# A helical minibinder against a YokE-like PH domain

The surface covered by this binder is a stretch of β-sheet and its bordering loops on a YokE-like PH domain-containing protein from Lactobacillaceae. Arginines, histidines and small hydroxyl-bearing residues lie there beside a few nonpolar side chains.

Target sequence: MDLNNLNENEVRVLINAEKNLTNIMEYQDIINQIHQTLILTSHTYRCSVKDNKRGIVYRFQIHSTPITTRFSVGLMFIENRIHLIRLGFEDDLRHVNNYGTKSELVILGSHTQLNSPAGKYVSKNVIPIGSIDEFKNVKKIKDALDEFISYTHITDNGR

Starting binder, 83 residues: DLFEELDEVNKKLVQAYYKLELFKSDKEARKFLKKIKKYIKIIDKIIMEEDNSISEKYIKKVIKKASKLLKKAFKFIKKMLSQ

Structure prediction before any mutation:
């Protein structure tokens, strides 16, 4: 598997693979801070998770802002710093897929960035957040976090 | 790692912001607050987009400018606290 040239099926396999914590206390501290915080600041939360079967290490990253509807959650391959999957939440975001081509498309609002969203990988292309059923009703960072953890199979029980 | 440097700079910008709010009646403090808020927004967008297509040269420039602003802001904060 070439992490620099994943196809759609490989992306699906990696998303659905079990990912285990490398530091449970660091992870739990992040979860607790996000779930208990009523007012967020601009802050980046990071820890590592590992697909033990494939030996792939991810950076699990959440970025909060003072605007409660503006945040991101994602998994990035530590090896090449490319995202496997990332959620971007921003109501006023206007993203342009395939900018400057005949395939140009405007995506409005919150979105998902997949490593291979529509055949050949295009790193800046996104899909609307509602295109994935698990995320379509998500508005707040704690719900996004919980759904993302479930969707990507991040667990603390595989030690 | 440039994103770890961005995160550290952004943490300091947030800290400076809340300290300067103690002096928000001061005109110079309000000027610092506006500039710091602008950089927090810029850095938030860079971190949220975290894409290999973002220029390393641009990120380094943002870090440099934000660090320069922080140095001036903390010098001002020290002055106000000593009064």
């Amino acid at each position: 598997m070439d992490l620099n040239n994943l196809n759609e099926n490989e992306v699906r396999v990696l998303i659905n693979a079990e990912k285990n914590l490398t530091n449970i206390m660091e992870y739990q501290d992040i979860i607790n801070q996000i779930h208990q915080t009523l007012i967020l600041t601009s802050h980046t939360y990071r820890c590592s998770v590992k697909d033990n079967k494939r030996g792939i290490v991810y950076r699990f990253q959440i970025h909060s802002t003072p605007i409660t509807t503006r945040f991101s959650v994602g998994l990035m391959f530590i090896e090449n710093r490319i995202h496997l999957i990332r959620l971007g939440f921003e109501d006023d975001l206007r993203h342009v897929n395939n900018y400057g081509t005949k395939s140009e498309l405007v995506i409005l609002g919150s979105h998902t960035q997949l490593n291979s969203p529509a055949g050949k990988y295009v790193s800046k292309n996104v899909i609307p957040i509602g295109s994935i059923d698990e995320f379509k009703n998500v508005k707040k960072i704690k719900d996004a976090l919980d759904e993302f953890i479930s969707y990507t199979h991040i667990t603390d029980n595989g030690r | 790692d440039l994103f770890e440097e961005l995160d550290e700079v952004n943490k300091k910008l947030v800290q400076a912001y809340y300290k300067l709010e103690l002096f928000k009646s001061d005109k110079e403090a309000r000027k610092f607050l506006k500039k710091i808020k602008k950089y927090i927004k810029i850095i938030d967008k860079i971190i949220m987009e975290e894409d290999n297509s973002i220029s390393e040269k641009y990120i380094k420039k943002v870090i440099k400018k934000a660090s320069k602003l922080l140095k001036k802001a903390f010098k001002f904060i020290k002055k106000m606290l000593s009064q």

Every structure here is a prediction, and every verdict on binding comes from scoring such models, with nothing measured. Each mutant is compared with the parent sequence, the best design up to that point.

## The end of helix 2 and its neighbours

The mutant Asp44Ser, Met48Ser, Glu50Asn is expected to be a stronger binder. Ser44 keeps Asp44's hydrogen bond to target His63 but loses that to Ser42. Met48 lay against target His63 and residues 70–72; Ser48 instead hydrogen-bonds to Ser72. Asn50 trades a salt bridge with target Arg81 for a hydrogen bond. The binder shifts, bringing its Asn10 to target Ser42 and its Val14 to Ile67. Smaller side chains may permit this reseating, and all three swaps are carried forward.

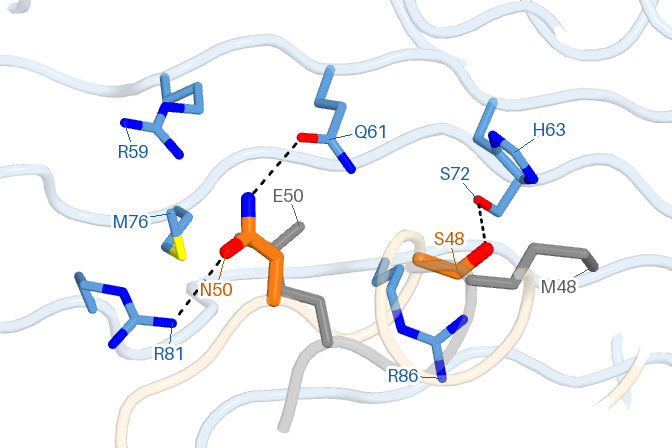
Met48Ser and Glu50Asn near target Gln61, Ser72 and Arg81, with old side chains gray, new ones orange and target residues blue. Each close-up shows one of several predicted models, with close polar atoms joined by dashes; some don't hold up in repeat predictions, and the text doesn't count them.

With Asn10Asp, Lys41Tyr and Glu49Arg, predicted binding is far weaker. Asn10 bonded to target Ser42, Lys41 touched Thr68, and Glu49's backbone bonded to His83. No reliable docking emerges, so new contacts cannot be read, and the parent stays.

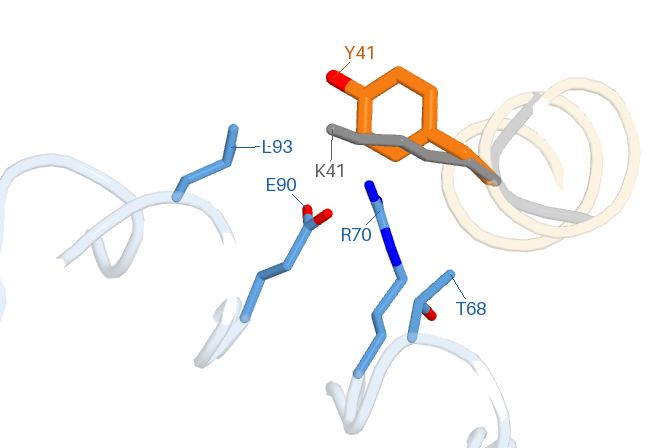
Lys41Tyr overlaid on the parent's pose, near target Thr68 and Arg70.

Ile47Val, Ser48Asn and Asn50Arg greatly underperform in silico, leaving the binder's placement uncertain. Valine shortens a side chain resting on target Thr44 and His63, asparagine replaces the hydroxyl bonded to Ser72, and arginine puts positive charge near Arg81. Any could contribute.

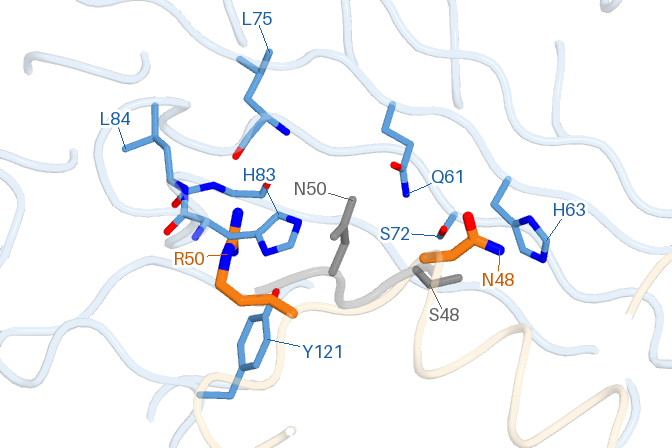
Asn50Arg and Ser48Asn overlaid on the parent's pose, near target Gln61, Ser72 and His83.

## Both helices and the loop around target Ile67

Val14Leu, Tyr17Pro and Ser48Arg make a much poorer predicted binder, with no dependable pose. Val14 and Tyr17 both leaned on target Ile67. Proline may distort helix 1, while arginine may fit badly where serine reached target Ser72.

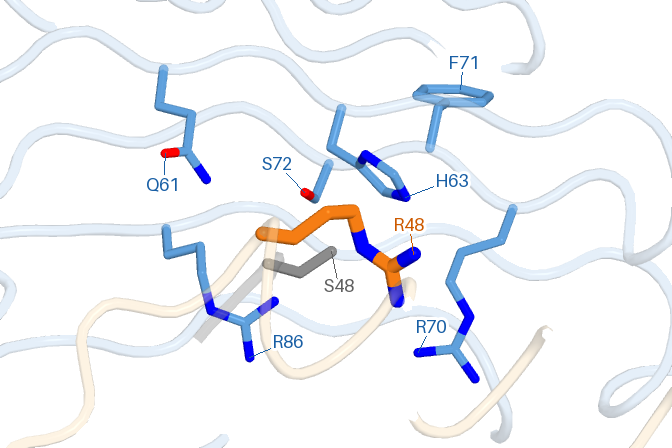
Ser48Arg overlaid on the parent's pose, near target Arg70, Ser72 and Arg86.

Predicted binding falls sharply with Val14Phe, Ile40Tyr and Ser44Thr. Val14 and Ile40 met target Ile67, and Ser44 bonded to His63. All three side chains grow, so crowding is plausible, although the model is too uncertain to show it.

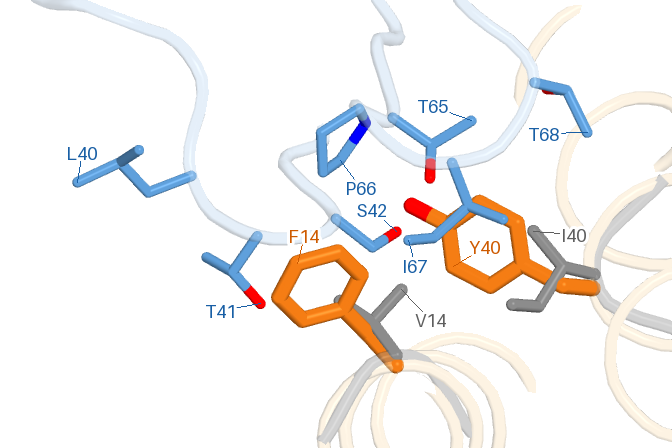
Val14Phe and Ile40Tyr overlaid on the parent's pose, near target Thr65, Pro66 and Ile67.

The mutant Lys37Glu, Ile40Leu, Asp51His is expected to be a far weaker binder and finds no settled position. Lys37 and Ile40 lay against target Ile67, and Asp51's backbone bonded to Arg81. A shorter, acidic residue 37 and different branching at 40 may spoil the fit.

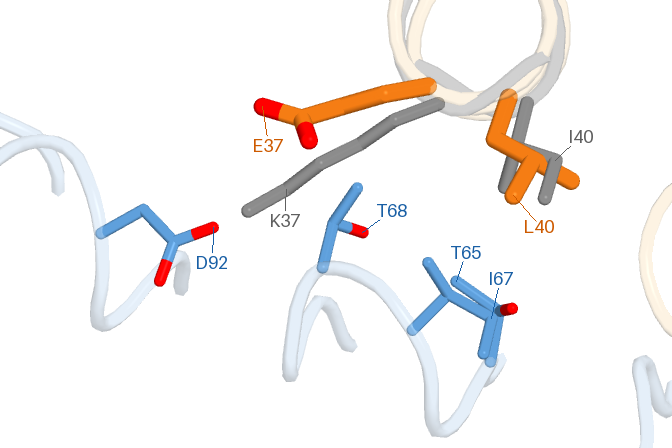
Lys37Glu and Ile40Leu overlaid on the parent's pose, near target Thr65 and Ile67.

Asn10Asp, Val14Ser and Glu49Arg outperform the parent in silico by a wide margin. Asp10 keeps the hydrogen bond to target Ser42 and adds one to His63. Where Val14 touched target Ile67, Ser14 bonds to Ser42's backbone and contacts Pro66. Arg49 retains the backbone bond to target His83 and rests on Tyr121. The binder's Tyr17 and Tyr18 leave Ile67 for Pro66 and for Ile39 and Leu40, respectively, while its Asp7 loses a bond to Thr44.

This becomes the parent sequence. Asn10Asp and Glu49Arg fared badly alongside Lys41Tyr, so context matters: serine may let helix 1 settle closer, Tyr41 may have been disruptive, or both.

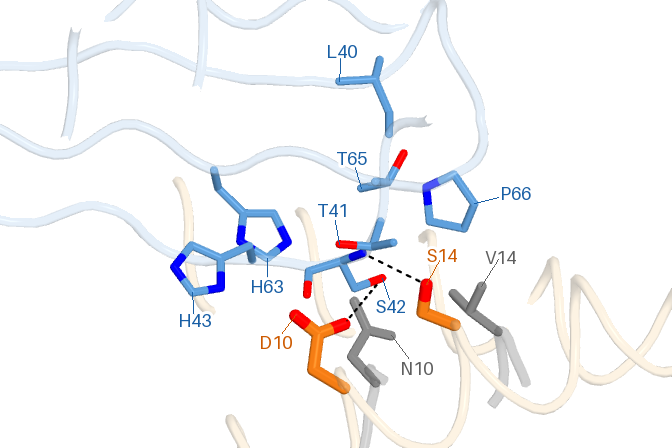
Val14Ser and Asn10Asp near target Ser42, His63 and Pro66.

## The sheet around target His63 and its borders

Ile40Met, Ile47Gln and Asn52Asp give a far poorer predicted binder that cannot be reliably placed. Ile40 covered target residues 65–67 and Ile47 covered Thr44 and His63, whereas Asn52 was peripheral. Flexible or polar replacements probably suit these patches less well than isoleucine.

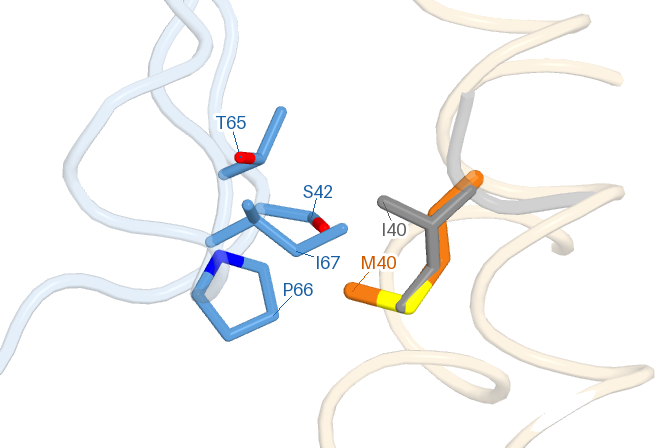
Ile40Met overlaid on the parent's pose, near target Thr65, Pro66 and Ile67.

For Asp10Ser, Ser44Lys and Ile47Ser, predicted binding is much weaker and the docking unresolved. The swaps remove the carboxylate bonded to target Ser42 and His63, introduce positive charge beside Arg70, and strip nonpolar cover from Thr44 and His63.

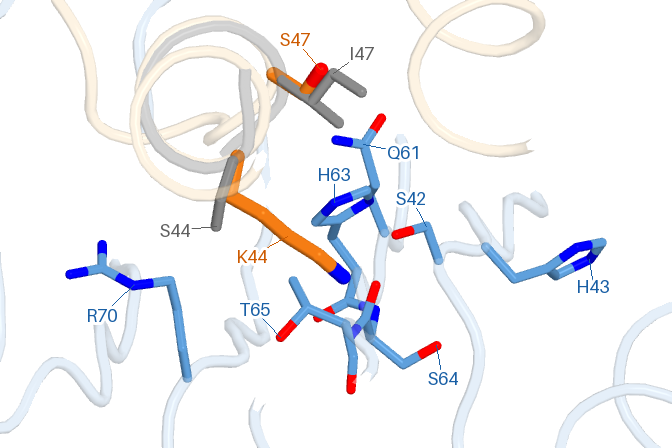
Ile47Ser and Ser44Lys overlaid on the parent's pose, near target His63 and Arg70.

Asp10Leu, Ser14Val and Asn50Gly underperform heavily in silico, without a trustworthy pose. Leucine and valine cannot supply the side-chain hydrogen bonds that held helix 1 to target Ser42. Glycine also removes the side chain that met target Met76 and Arg81.

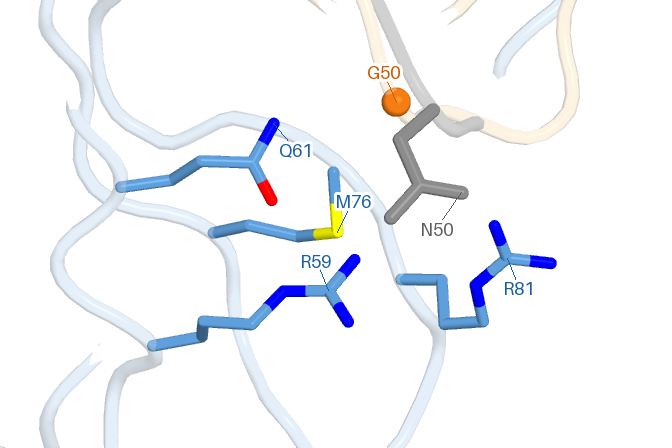
Asn50Gly near target Met76 and Arg81.

The mutant Ile40Ser, Lys41Met, Asp51Asn is expected to bind far more weakly, and its position is undetermined. Asp51 only grazed the target. Likelier causes are the loss of Ile40's bulk against target residues 65–67 and of Lys41's salt bridge to Asp92.

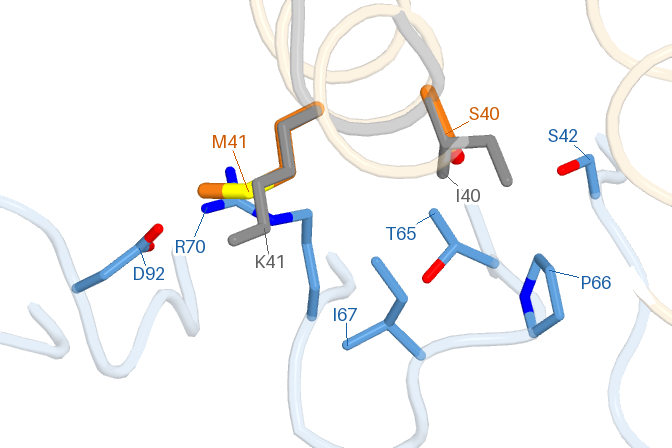
Ile40Ser and Lys41Met overlaid on the parent's pose, near target Pro66, Ile67 and Asp92.

A much poorer predicted binder, with no convincing docking, results from Ser44Glu, Ile47Val and Ser48Asp. Ser44 touched target Arg70, and Ser48 bonded to Ser72 and Arg86. Acids might seem suited to those arginines, but limited room or valine's reduced cover of target His63 may outweigh any attraction.

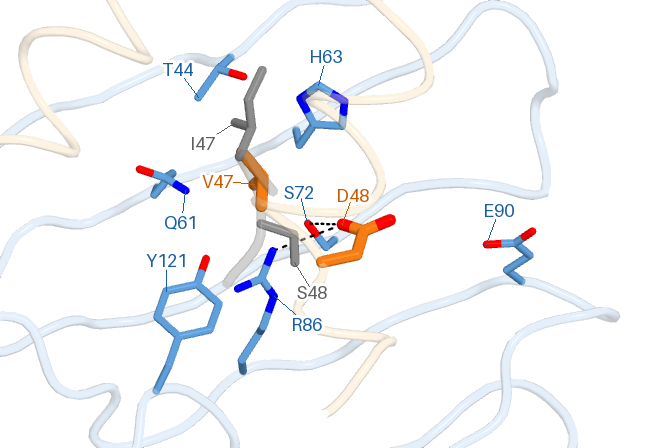
Ser48Asp and Ile47Val near target His63, Ser72 and Arg86.

## The two ends of the interface

Tyr18His, Ser44Thr and Ile47Ser weaken predicted binding greatly, and no firm pose remains. Tyr18 spanned target Ile39, Leu40 and Pro66 and bonded to Leu40's backbone. Histidine may fall short, while serine at 47 offers target His63 little nonpolar surface.

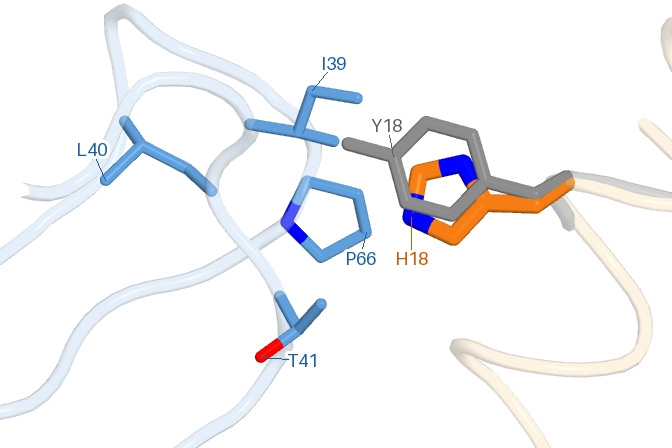
Tyr18His overlaid on the parent's pose, near target Ile39, Leu40 and Pro66.

Lys45Glu, Arg49Glu and Asn50Gly underperform in silico. The binder still docks: Glu45, replacing a barely engaged lysine, pairs with target Arg70 but approaches the like-charged Glu90. Glu49 exchanges contact with target Tyr121 for salt bridges to Arg86 and Lys124, and the binder's Asp51 also reaches Lys124. Gly50 gives up the bond to target Arg81 and most contact with Met76. The added salt bridges apparently fail to offset these costs, so the parent is kept.

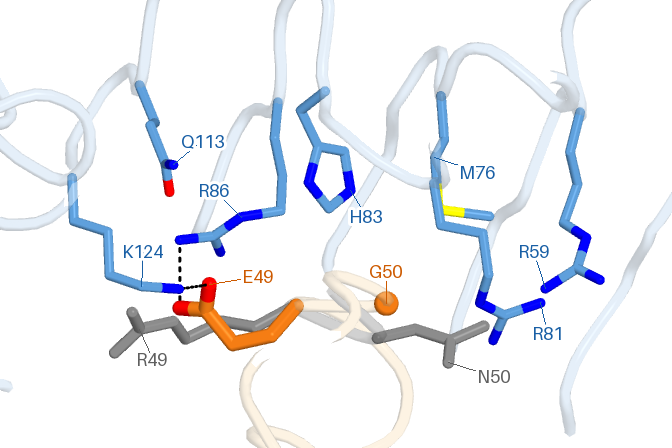
Arg49Glu and Asn50Gly near target Met76, Arg81, Arg86 and Lys124.

With Tyr18Ile, Ser44Thr and Asn52Lys, the design is expected to be a much weaker binder and lacks a credible pose. Isoleucine has neither ring nor hydroxyl for target Leu40, and lysine may be repelled by Arg81. Ser44Thr recurs in three poorly scoring mutants, but never alone.

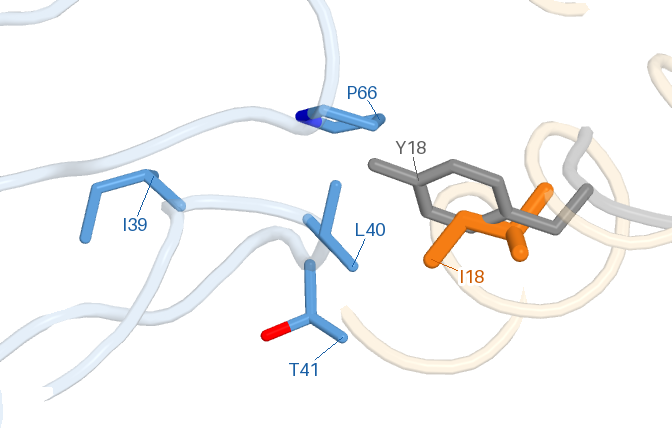
Tyr18Ile near target Ile39, Leu40 and Pro66.

Predicted binding drops steeply for Ser48Leu, Arg49Val and Asp51Gln, leaving the docking in doubt. Leucine cannot replace the hydroxyl's bonds to target Ser72 and Arg86, and valine may not reach Tyr121. Asp51 had little contact to lose.

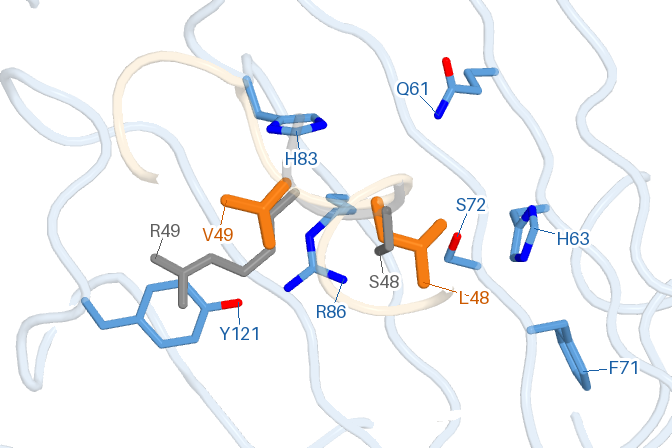
Ser48Leu and Arg49Val overlaid on the parent's pose, near target Ser72, Arg86 and Tyr121.

## What the surface asks of a binder

The best design combines Asp44Ser, Met48Ser and Glu50Asn with Asn10Asp, Val14Ser and Glu49Arg. Its modelled interface is confident, and its predicted binding is far stronger than the starting binder's.

Best design: DLFEELDEVDKKLSQAYYKLELFKSDKEARKFLKKIKKYIKIISKIISRNDNSISEKYIKKVIKKASKLLKKAFKFIKKMLSQ

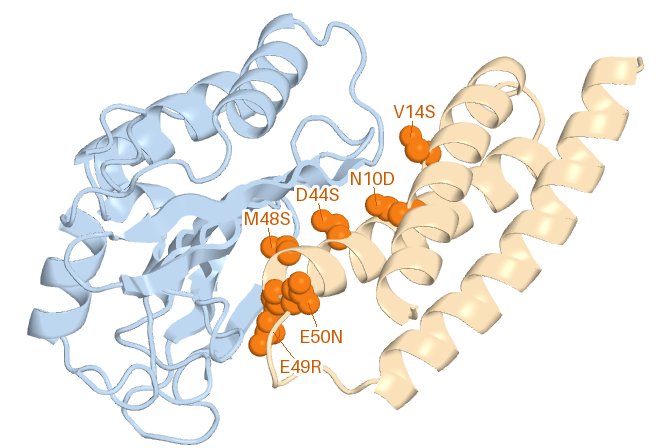
The whole final complex, with the target pale blue, the binder pale orange and side chains that differ from the start as orange spheres.

Because swaps came in threes, preferences at single positions remain inferences. On helix 1, the predictions favor compact hydrogen-bonding residues, Asp10 and Ser14, facing target Ser42 and His63. They also retain Asp7 paired with target Arg46, and tyrosines at 17 and 18 against Pro66 and the Ile39–Leu40 loop.

On helix 2, they favor isoleucines at 40 and 47 to cover target residues 65–67 and Thr44 and His63, with small serines at 44 and 48. Lys37 rests on target Ile67 and Lys41 pairs with Asp92, while Arg49 reaches Tyr121 and the adjoining Asn50 bonds to Arg81.

The models argue against enlarging the serines, replacing the isoleucines or Tyr18, putting proline in helix 1, and trading close-fitting contacts for extra salt bridges.